Engineer: The target is the acyl-CoA thioester hydrolase YbgC, from bacteria.
Target sequence: MIESRSQITVRYAETDMMGIVYHGNYLPWFEVGRTTLLKECGFPYRELESQGYLLPVIELGVKYQRPALYDDTLTIITRLKERPSLRIHLEYEVRRGDELLVTGFTTHVFINKAGEPVRPPATLVARMQELFAP
Starting nanobody, the first reference: EVQLAESGGGLVEPGGSLRLSCAASGRVLRIHLLGWGRQAPGKQRELVATITSNGYAYYVDSVKGRFTISRDNAKNTVYLQMNSLKPEDTAVYYCNALYQVTEDKFAASWGQGTQVTVSS

Backbone model:
Amino acid sequence: MIESRSQITVRYAETDMMGIVYHGNYLPWFEVGRTTLLKECGFPYRELESQGYLLPVIELGVKYQRPALYDDTLTIITRLKERPSLRIHLEYEVRRGDELLVTGFTTHVFINKAGEPVRPPATLVARMQELFAP
Amino acid sequence: EVQLAESGGGLVEPGGSLRLSCAASGRVLRIHLLGWGRQAPGKQRELVATITSNGYAYYVDSVKGRFTISRDNAKNTVYLQMNSLKPEDTAVYYCNALYQVTEDKFAASWGQGTQVTVSS
Repeated sequence: MIESRSQITVRYAETDMMGIVYHGNYLPWFEVGRTTLLKECGFPYRELESQGYLLPVIELGVKYQRPALYDDTLTIITRLKERPSLRIHLEYEVRRGDELLVTGFTTHVFINKAGEPVRPPATLVARMQELFAP
Repeated sequence: EVQLAESGGGLVEPGGSLRLSCAASGRVLRIHLLGWGRQAPGKQRELVATITSNGYAYYVDSVKGRFTISRDNAKNTVYLQMNSLKPEDTAVYYCNALYQVTEDKFAASWGQGTQVTVSS
């Protein structure tokens, strides 16, 4: 299992007039977590794109348990539990200290710039084999 | 294989609106994404918007707030409501599907395109 942690401070623009984070605003935070995890594995999104790979979300789910509030400091925990094959499946937790606020997942597939599904880059496959080795 | 049939293109003045639709057909395990790309003359085709089967939409920055993508899963149809159209939106708009053929195989389909022209 591979895990990354990112910290976010909730901004006023991300909240409604009562200081509660809009439901859709957790998705950009998932993106922060995903981007961070891949960069820590050696695959910044910019580098993947320069090699002709795009990584669209094909499935996404979010469960809202408790609201985040303006000026909260949140930890985004992003987990890659299974070695990628044709898909990358990521799970997310949004926490305020030890308090779980939101969980979610995204599933991605590699496509080329023509929009056609492709196998993951060979260097990524090799790196993931190393990271998931016993 | 998924087959795609677009409609709704045309000529419109700047600031006007158009609604594109695209019907998807074919026997596949699951259509994960439906969406739209566009290709302006002399440019590469670019993504415009996509939507997942449970309704999560993505938009490129140039169309956020002006375009709305929606999907009717019962009809396997995707729509693009284009408001506040600008001359730079002039392009051939292509419907796109990303789908699962078998447990271990994904594929993509593109429509033949529909022309959108924004001109005074």
Everything said here about structure or outcome is computed, and none of it has been measured. Residues are numbered sequentially along each chain. Round 1 joins p.Leu33Ile in CDR1 to p.Tyr56His in CDR2. What do the old residues touch?

Analyst: Binder Leu33 rests against target Ile58, and binder Tyr56 covers Leu27 and Leu60. With both replaced, predicted affinity is far lower, and the reference stays. The model no longer settles on a placement, so there are no new contacts to read. Histidine is smaller and more polar than tyrosine, which may suit this greasy patch poorly, but the pair can't be separated.

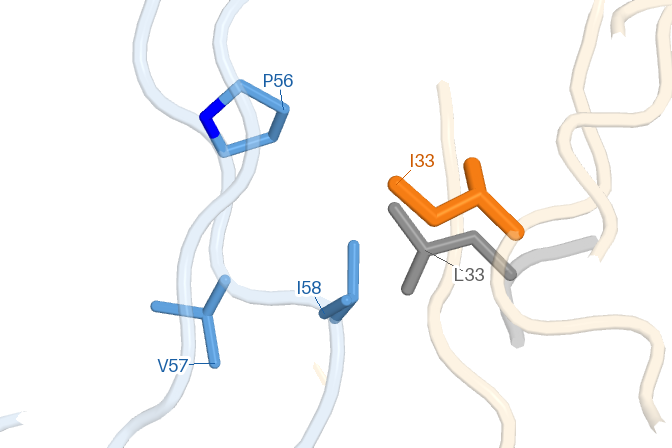
Close-up of p.Leu33Ile near target Pro56, Val57 and Ile58, with the old side chain gray, the new one orange and the target's residues blue. Dashes in these pictures mark polar contacts in a single prediction; the text counts only contacts that most of the models share.

Engineer: Round 2 moves to CDR3, with p.Leu98Phe + p.Lys105Leu. What is there beforehand?

Analyst: Leu98 sits against the target's Ile111 and Pro117, while Lys105 only grazes Leu86. Predicted affinity is far lower with the two replacements, so the reference is kept. Again the binder has no reliable modelled position. The contacts can't say which change matters; one possibility is that losing the lysine's charge hurts.

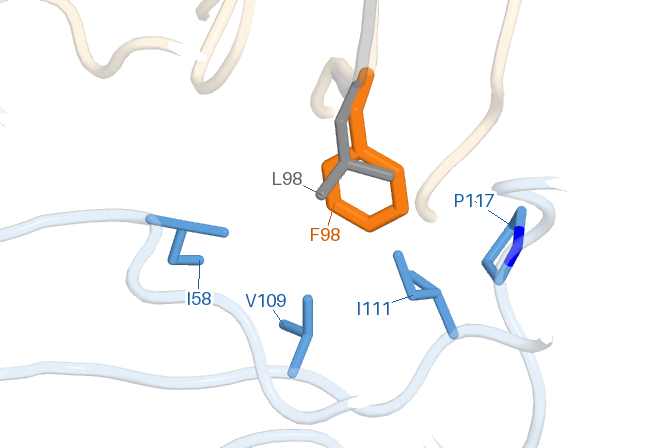
Close-up of p.Leu98Phe with target Ile58, Val109, Ile111 and Pro117.

Engineer: Round 3 is a single replacement, p.Ala107Ile, also in CDR3. Does the alanine do much?

Analyst: Very little: it makes marginal contact with target Pro117. Predicted affinity is lower with isoleucine, and the reference holds. Ile107 touches Pro117 no more than alanine did. Elsewhere, binder Glu103 gains a salt bridge with Arg87, but Leu98 loses Ile111. The bulkier side chain may disturb its neighbors without earning a contact of its own.

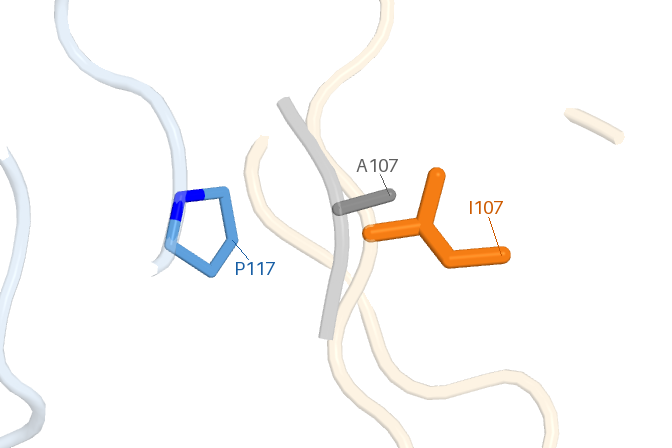
Close-up of p.Ala107Ile beside target Pro117.

Engineer: Round 4 pairs p.Asn54Gln in CDR2 with p.Leu98Tyr in CDR3. What do they start from?

Analyst: Asn54 hydrogen-bonds to the backbone of target Leu60, and Leu98 lies on Ile111 and Pro117. Here predicted affinity is higher, and both replacements enter the reference. Gln54 keeps its hydrogen bond and also rests on Leu60. Tyr98 keeps both old contacts, adds Gly115 and hydrogen-bonds to that glycine's backbone. Binder Arg45 also gains a salt bridge with Glu116. Tyrosine offers both an aromatic face and a polar group, a plausible advantage here, though the gain belongs to the pair.

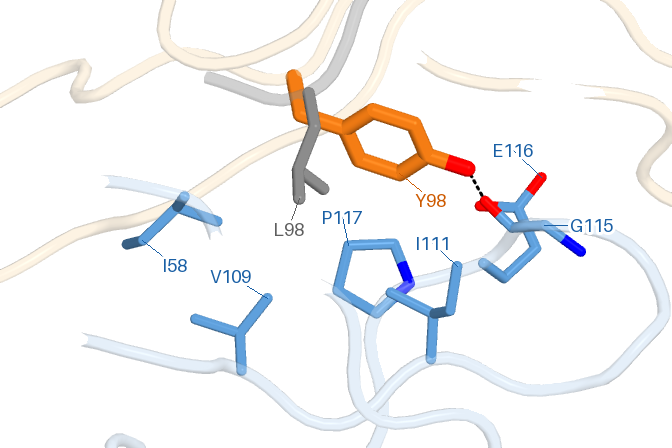
Close-up of p.Leu98Tyr with target Ile58, Val109, Ile111, Gly115, Glu116 and Pro117.

Engineer: On that reference, round 5 combines p.Gln100Asp and p.Ala107Ile, so isoleucine returns at 107. What does Gln100 contribute?

Analyst: By now it only brushes target Arg87, and Ala107 still grazes Pro117. Predicted affinity is higher again, and both replacements are carried forward. Asp100 forms a salt bridge with Arg87, while Ile107 touches no more than alanine did. Opposite charges give the aspartate an evident role, but no variant tests it without Ile107.

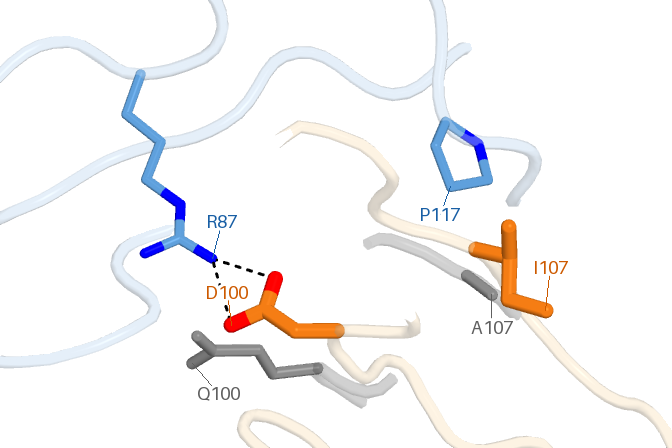
Close-up of p.Gln100Asp + p.Ala107Ile with target Arg87 and Pro117.

Engineer: Round 6 is p.Arg30Pro + p.Asp100Gln. That removes a charge from CDR1 and another from CDR3, doesn't it?

Analyst: Yes. Arg30 has a salt bridge with target Glu59, and Asp100 has the one with Arg87. Even so, predicted affinity is essentially unchanged, and the reference remains as it was. Pro30 has no lasting contact, while Gln100 hydrogen-bonds to Arg87. That neutral polar link may stand in for the lost charge pair, and the Arg30 bridge may add little.

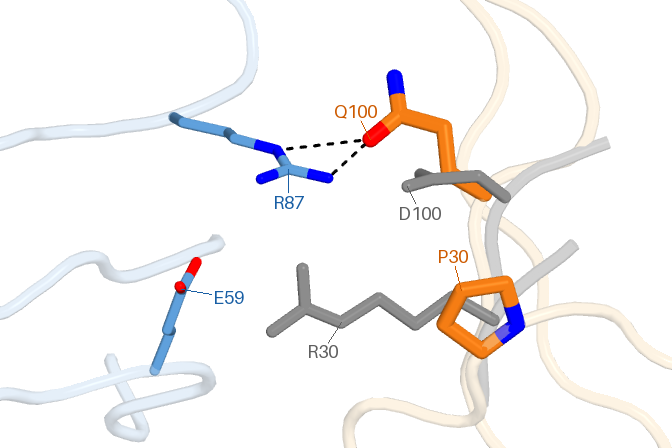
Close-up of p.Arg30Pro + p.Asp100Gln with target Glu59 and Arg87.

Engineer: Round 7 takes p.Tyr98Phe + p.Ala108Arg, both in CDR3. What is at stake?

Analyst: Tyr98 holds Gly115 and Pro117 and hydrogen-bonds to the Gly115 backbone; Ala108 sits on Pro117. Predicted affinity is far lower, so neither replacement is kept. The model finds no dependable pose. Phenylalanine can't make tyrosine's side-chain hydrogen bond, and arginine puts bulk and charge where a small residue fits; either could be to blame.

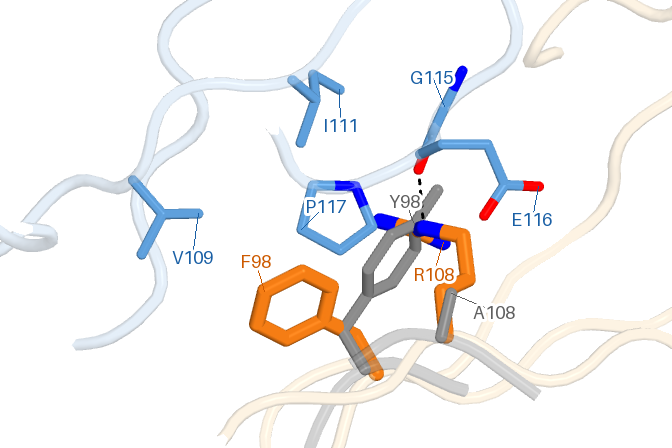
Close-up of p.Tyr98Phe + p.Ala108Arg with target Val109, Ile111, Gly115, Glu116 and Pro117.

Engineer: In round 8, p.Arg30Ser comes with p.Phe106Tyr. What does the phenylalanine cover?

Analyst: Phe106, in CDR3, lies against target Ile58, Val109 and Pro117, while Arg30 bridges to Glu59. Predicted affinity is lower, and the reference stands. Ser30 reaches nothing steadily, and Tyr106 keeps Val109 and Pro117 but loses Ile58. The added polar group may be unwelcome on a greasy surface, though the serine could share the blame.

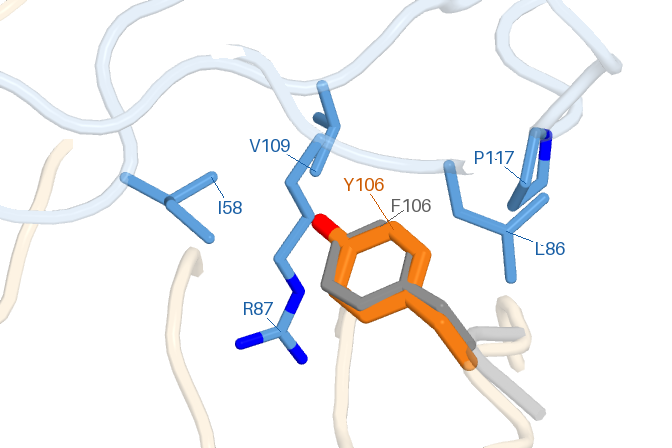
Close-up of p.Phe106Tyr with target Ile58, Leu86, Arg87, Val109 and Pro117.

Engineer: Round 9 tests p.Arg30Lys alone. Does the bridge to target Glu59 survive?

Analyst: The outcome first: predicted affinity is about the same, so the reference is not replaced. Lys30 does keep the salt bridge, as its matching positive charge would suggest. The one loss is binder Leu33's contact with Pro56.

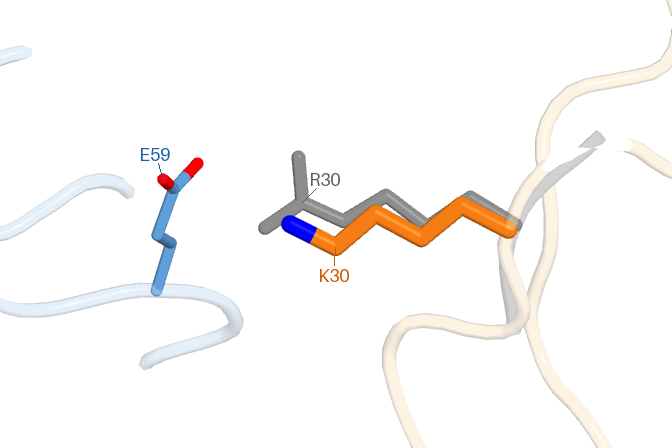
Close-up of p.Arg30Lys facing target Glu59.

Engineer: Round 10 joins p.Tyr56Phe to p.Phe106Gln. Where do those two sit?

Analyst: Tyr56, in CDR2, covers target Leu27, Val57 and Leu60; Phe106 covers Ile58, Val109 and Pro117. The pair leaves predicted affinity far lower, and the reference is retained. No trustworthy placement remains. Polar glutamine is a poor match for Phe106's greasy neighbors, but losing tyrosine's hydroxyl at 56 may matter too.

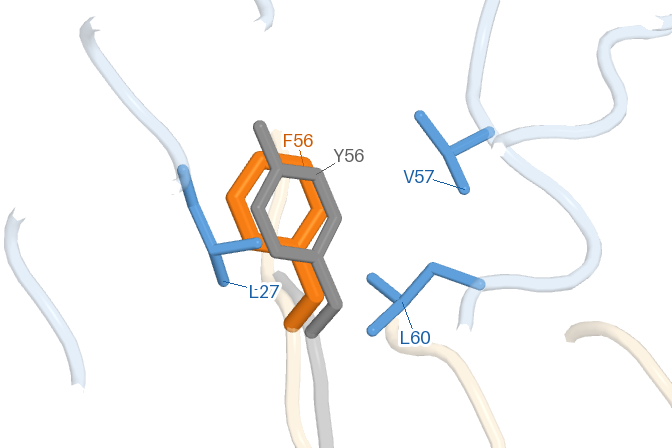
Close-up of p.Tyr56Phe with target Leu27, Val57 and Leu60.

Engineer: Next, in round 11, comes p.Thr52Tyr in CDR2. What does the threonine touch?

Analyst: Target Ile58. With tyrosine there, predicted affinity is far lower, and threonine stays in the reference. Tyr52 reaches Leu60 instead of Ile58; binder His32 gains Glu59, and Tyr56 loses Val57. The large ring probably crowds a spot that suits a small side chain.

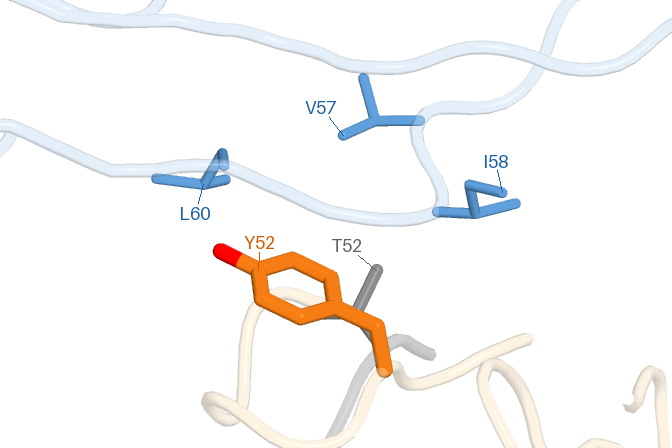
Close-up of p.Thr52Tyr with target Val57, Ile58 and Leu60.

Engineer: Round 12 isolates position 98 with p.Tyr98Asn. Could asparagine keep the hydrogen bond to target Gly115?

Analyst: It does, and it still touches Pro117, yet predicted affinity is far lower. The reference keeps Tyr98. What goes is the packing on Gly115, along with Arg45's hydrogen bond to the Ala114 backbone and Phe106's contact with Ile58. New contacts from binder Tyr58 and Trp110 don't compensate. The likely lesson is that the hydrogen bond needs an aromatic surface beside it.

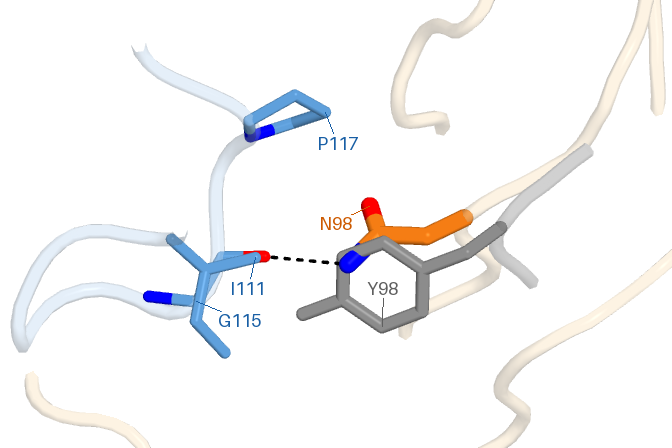
Close-up of p.Tyr98Asn with target Ile111, Gly115 and Pro117.

Engineer: For round 13, p.Tyr58Val in CDR2 accompanies p.Phe106Val in CDR3. What do they replace?

Analyst: Tyr58 only skims target Leu54, whereas Phe106 covers Ile58, Val109 and Pro117. Predicted affinity is lower, and the reference is unchanged. Val58 has no steady contact, and Val106 barely reaches Arg87 and Pro117. The backbone of Glu103 gains a hydrogen bond to Arg87, but Thr52 loses Ile58. Valine is greasy yet probably too small to fill phenylalanine's place.

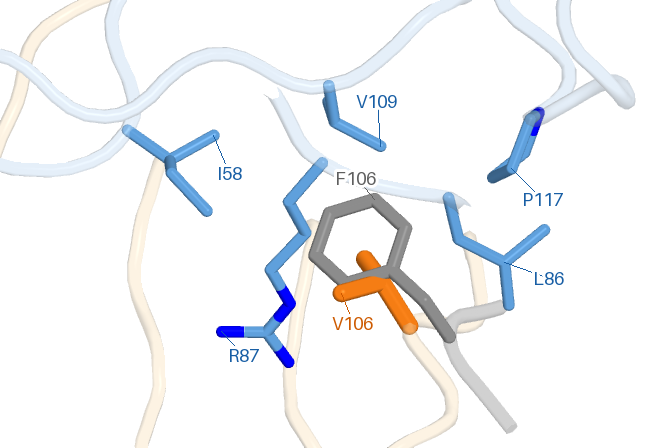
Close-up of p.Phe106Val with target Ile58, Leu86, Arg87, Val109 and Pro117.

Engineer: Round 14 puts p.Arg30Asn together with p.Tyr98Asn. Does the company change the picture?

Analyst: Arg30 starts with its Glu59 bridge, and Tyr98 with its Gly115 and Pro117 contacts. Predicted affinity is lower, though by less than with p.Tyr98Asn alone, and the reference stays. Asn30 finds no steady partner; Asn98 again keeps its hydrogen bond and Pro117 but not the packing on Gly115. The lost aromatic ring is the likely cost. The contacts don't explain why the drop is smaller.

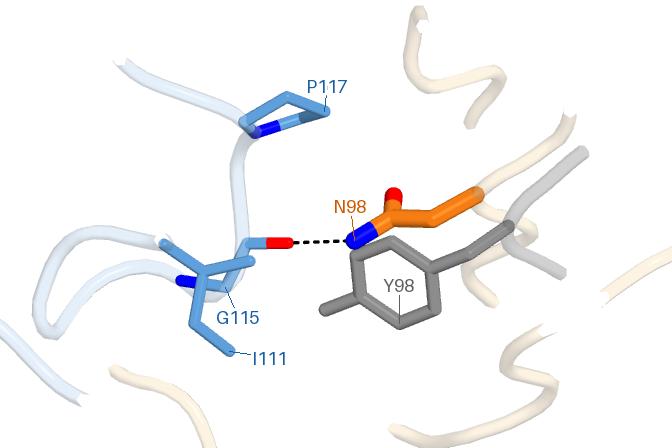
Close-up of p.Tyr98Asn, from the pair with p.Arg30Asn, with target Ile111, Gly115 and Pro117.

Engineer: Round 15 is p.Tyr98Trp + p.Phe106Gly, so one aromatic grows and the other vanishes. How does it fare?

Analyst: Both old residues share target Pro117, with Tyr98 also on Gly115 and Phe106 on Ile58 and Val109. Predicted affinity is far lower, and the reference survives. No pose is reliable. Glycine has no side chain to cover the greasy surface, a likely cause, but tryptophan's added bulk can't be ruled out.

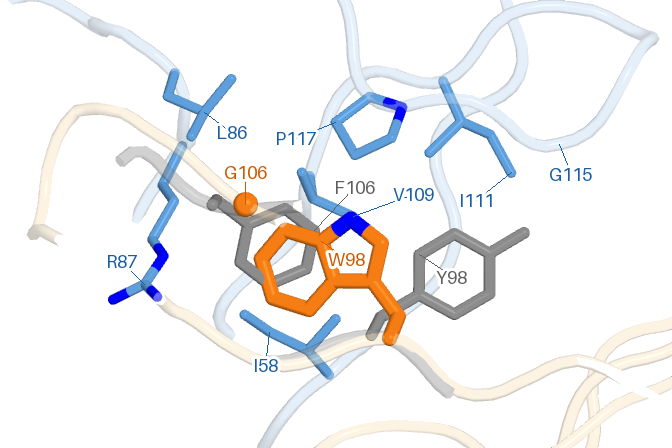
Close-up of p.Tyr98Trp + p.Phe106Gly with target Ile58, Leu86, Arg87, Val109, Ile111, Gly115 and Pro117.

Engineer: Round 16 returns to CDR2 with p.Thr52Asn. Thr52 touches target Ile58; what does asparagine do?

Analyst: Predicted affinity is higher, and Asn52 joins the reference. It keeps Ile58 and adds a hydrogen bond to the backbone of Val57. Tyr58 now rests on Leu54, while Phe106 gives up Ile58. A small polar side chain that reaches a backbone partner without tyrosine's bulk is the probable advantage.

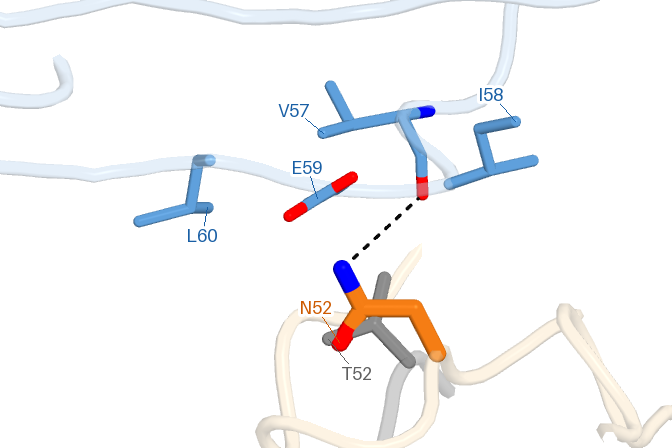
Close-up of p.Thr52Asn with target Val57, Ile58, Glu59 and Leu60.

Engineer: Which design ends up best, and how does it compare with the start?

Analyst: The reference after round 16, carrying p.Thr52Asn + p.Asn54Gln + p.Leu98Tyr + p.Gln100Asp + p.Ala107Ile. Its predicted affinity is far higher than the starting design's.
Final sequence: EVQLAESGGGLVEPGGSLRLSCAASGRVLRIHLLGWGRQAPGKQRELVATINSQGYAYYVDSVKGRFTISRDNAKNTVYLQMNSLKPEDTAVYYCNAYYDVTEDKFIASWGQGTQVTVSS

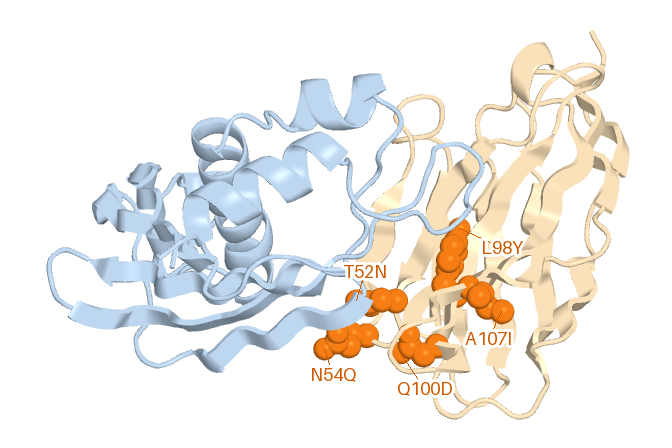
The whole final complex, with the target pale blue, the binder pale orange and the side chains that differ from the start shown as orange spheres.

Engineer: What, then, does this target want from a binder?

Analyst: The predictions favor tyrosine at 98, where target Ile111, Gly115 and Pro117 meet an aromatic ring and a hydrogen bond. Asparagine alone fails there despite keeping the bond; phenylalanine and tryptophan also do badly, but only in pairs. At 52, they favor a small polar residue beside Ile58 that can reach Val57's backbone, and they disfavor bulky tyrosine.

Phe106 looks valuable against Val109 and Pro117. Tyrosine, glutamine, valine and glycine all accompany losses, though never alone. Tyr56 likewise seems suited to Leu27, Val57 and Leu60, with the same caution. Gln54 fits Leu60 by hydrogen bond and contact, but its share of the gain is unknown.

Near Arg87, an acid or a neutral hydrogen-bonding side chain at 100 appears acceptable. A positive charge at 30 can pair with Glu59, yet looks dispensable: lysine changes nothing, and proline costs nothing when paired with Gln100. Ile107 has no clear benefit of its own. Above all, avoid trading broad greasy contact for a lone polar one.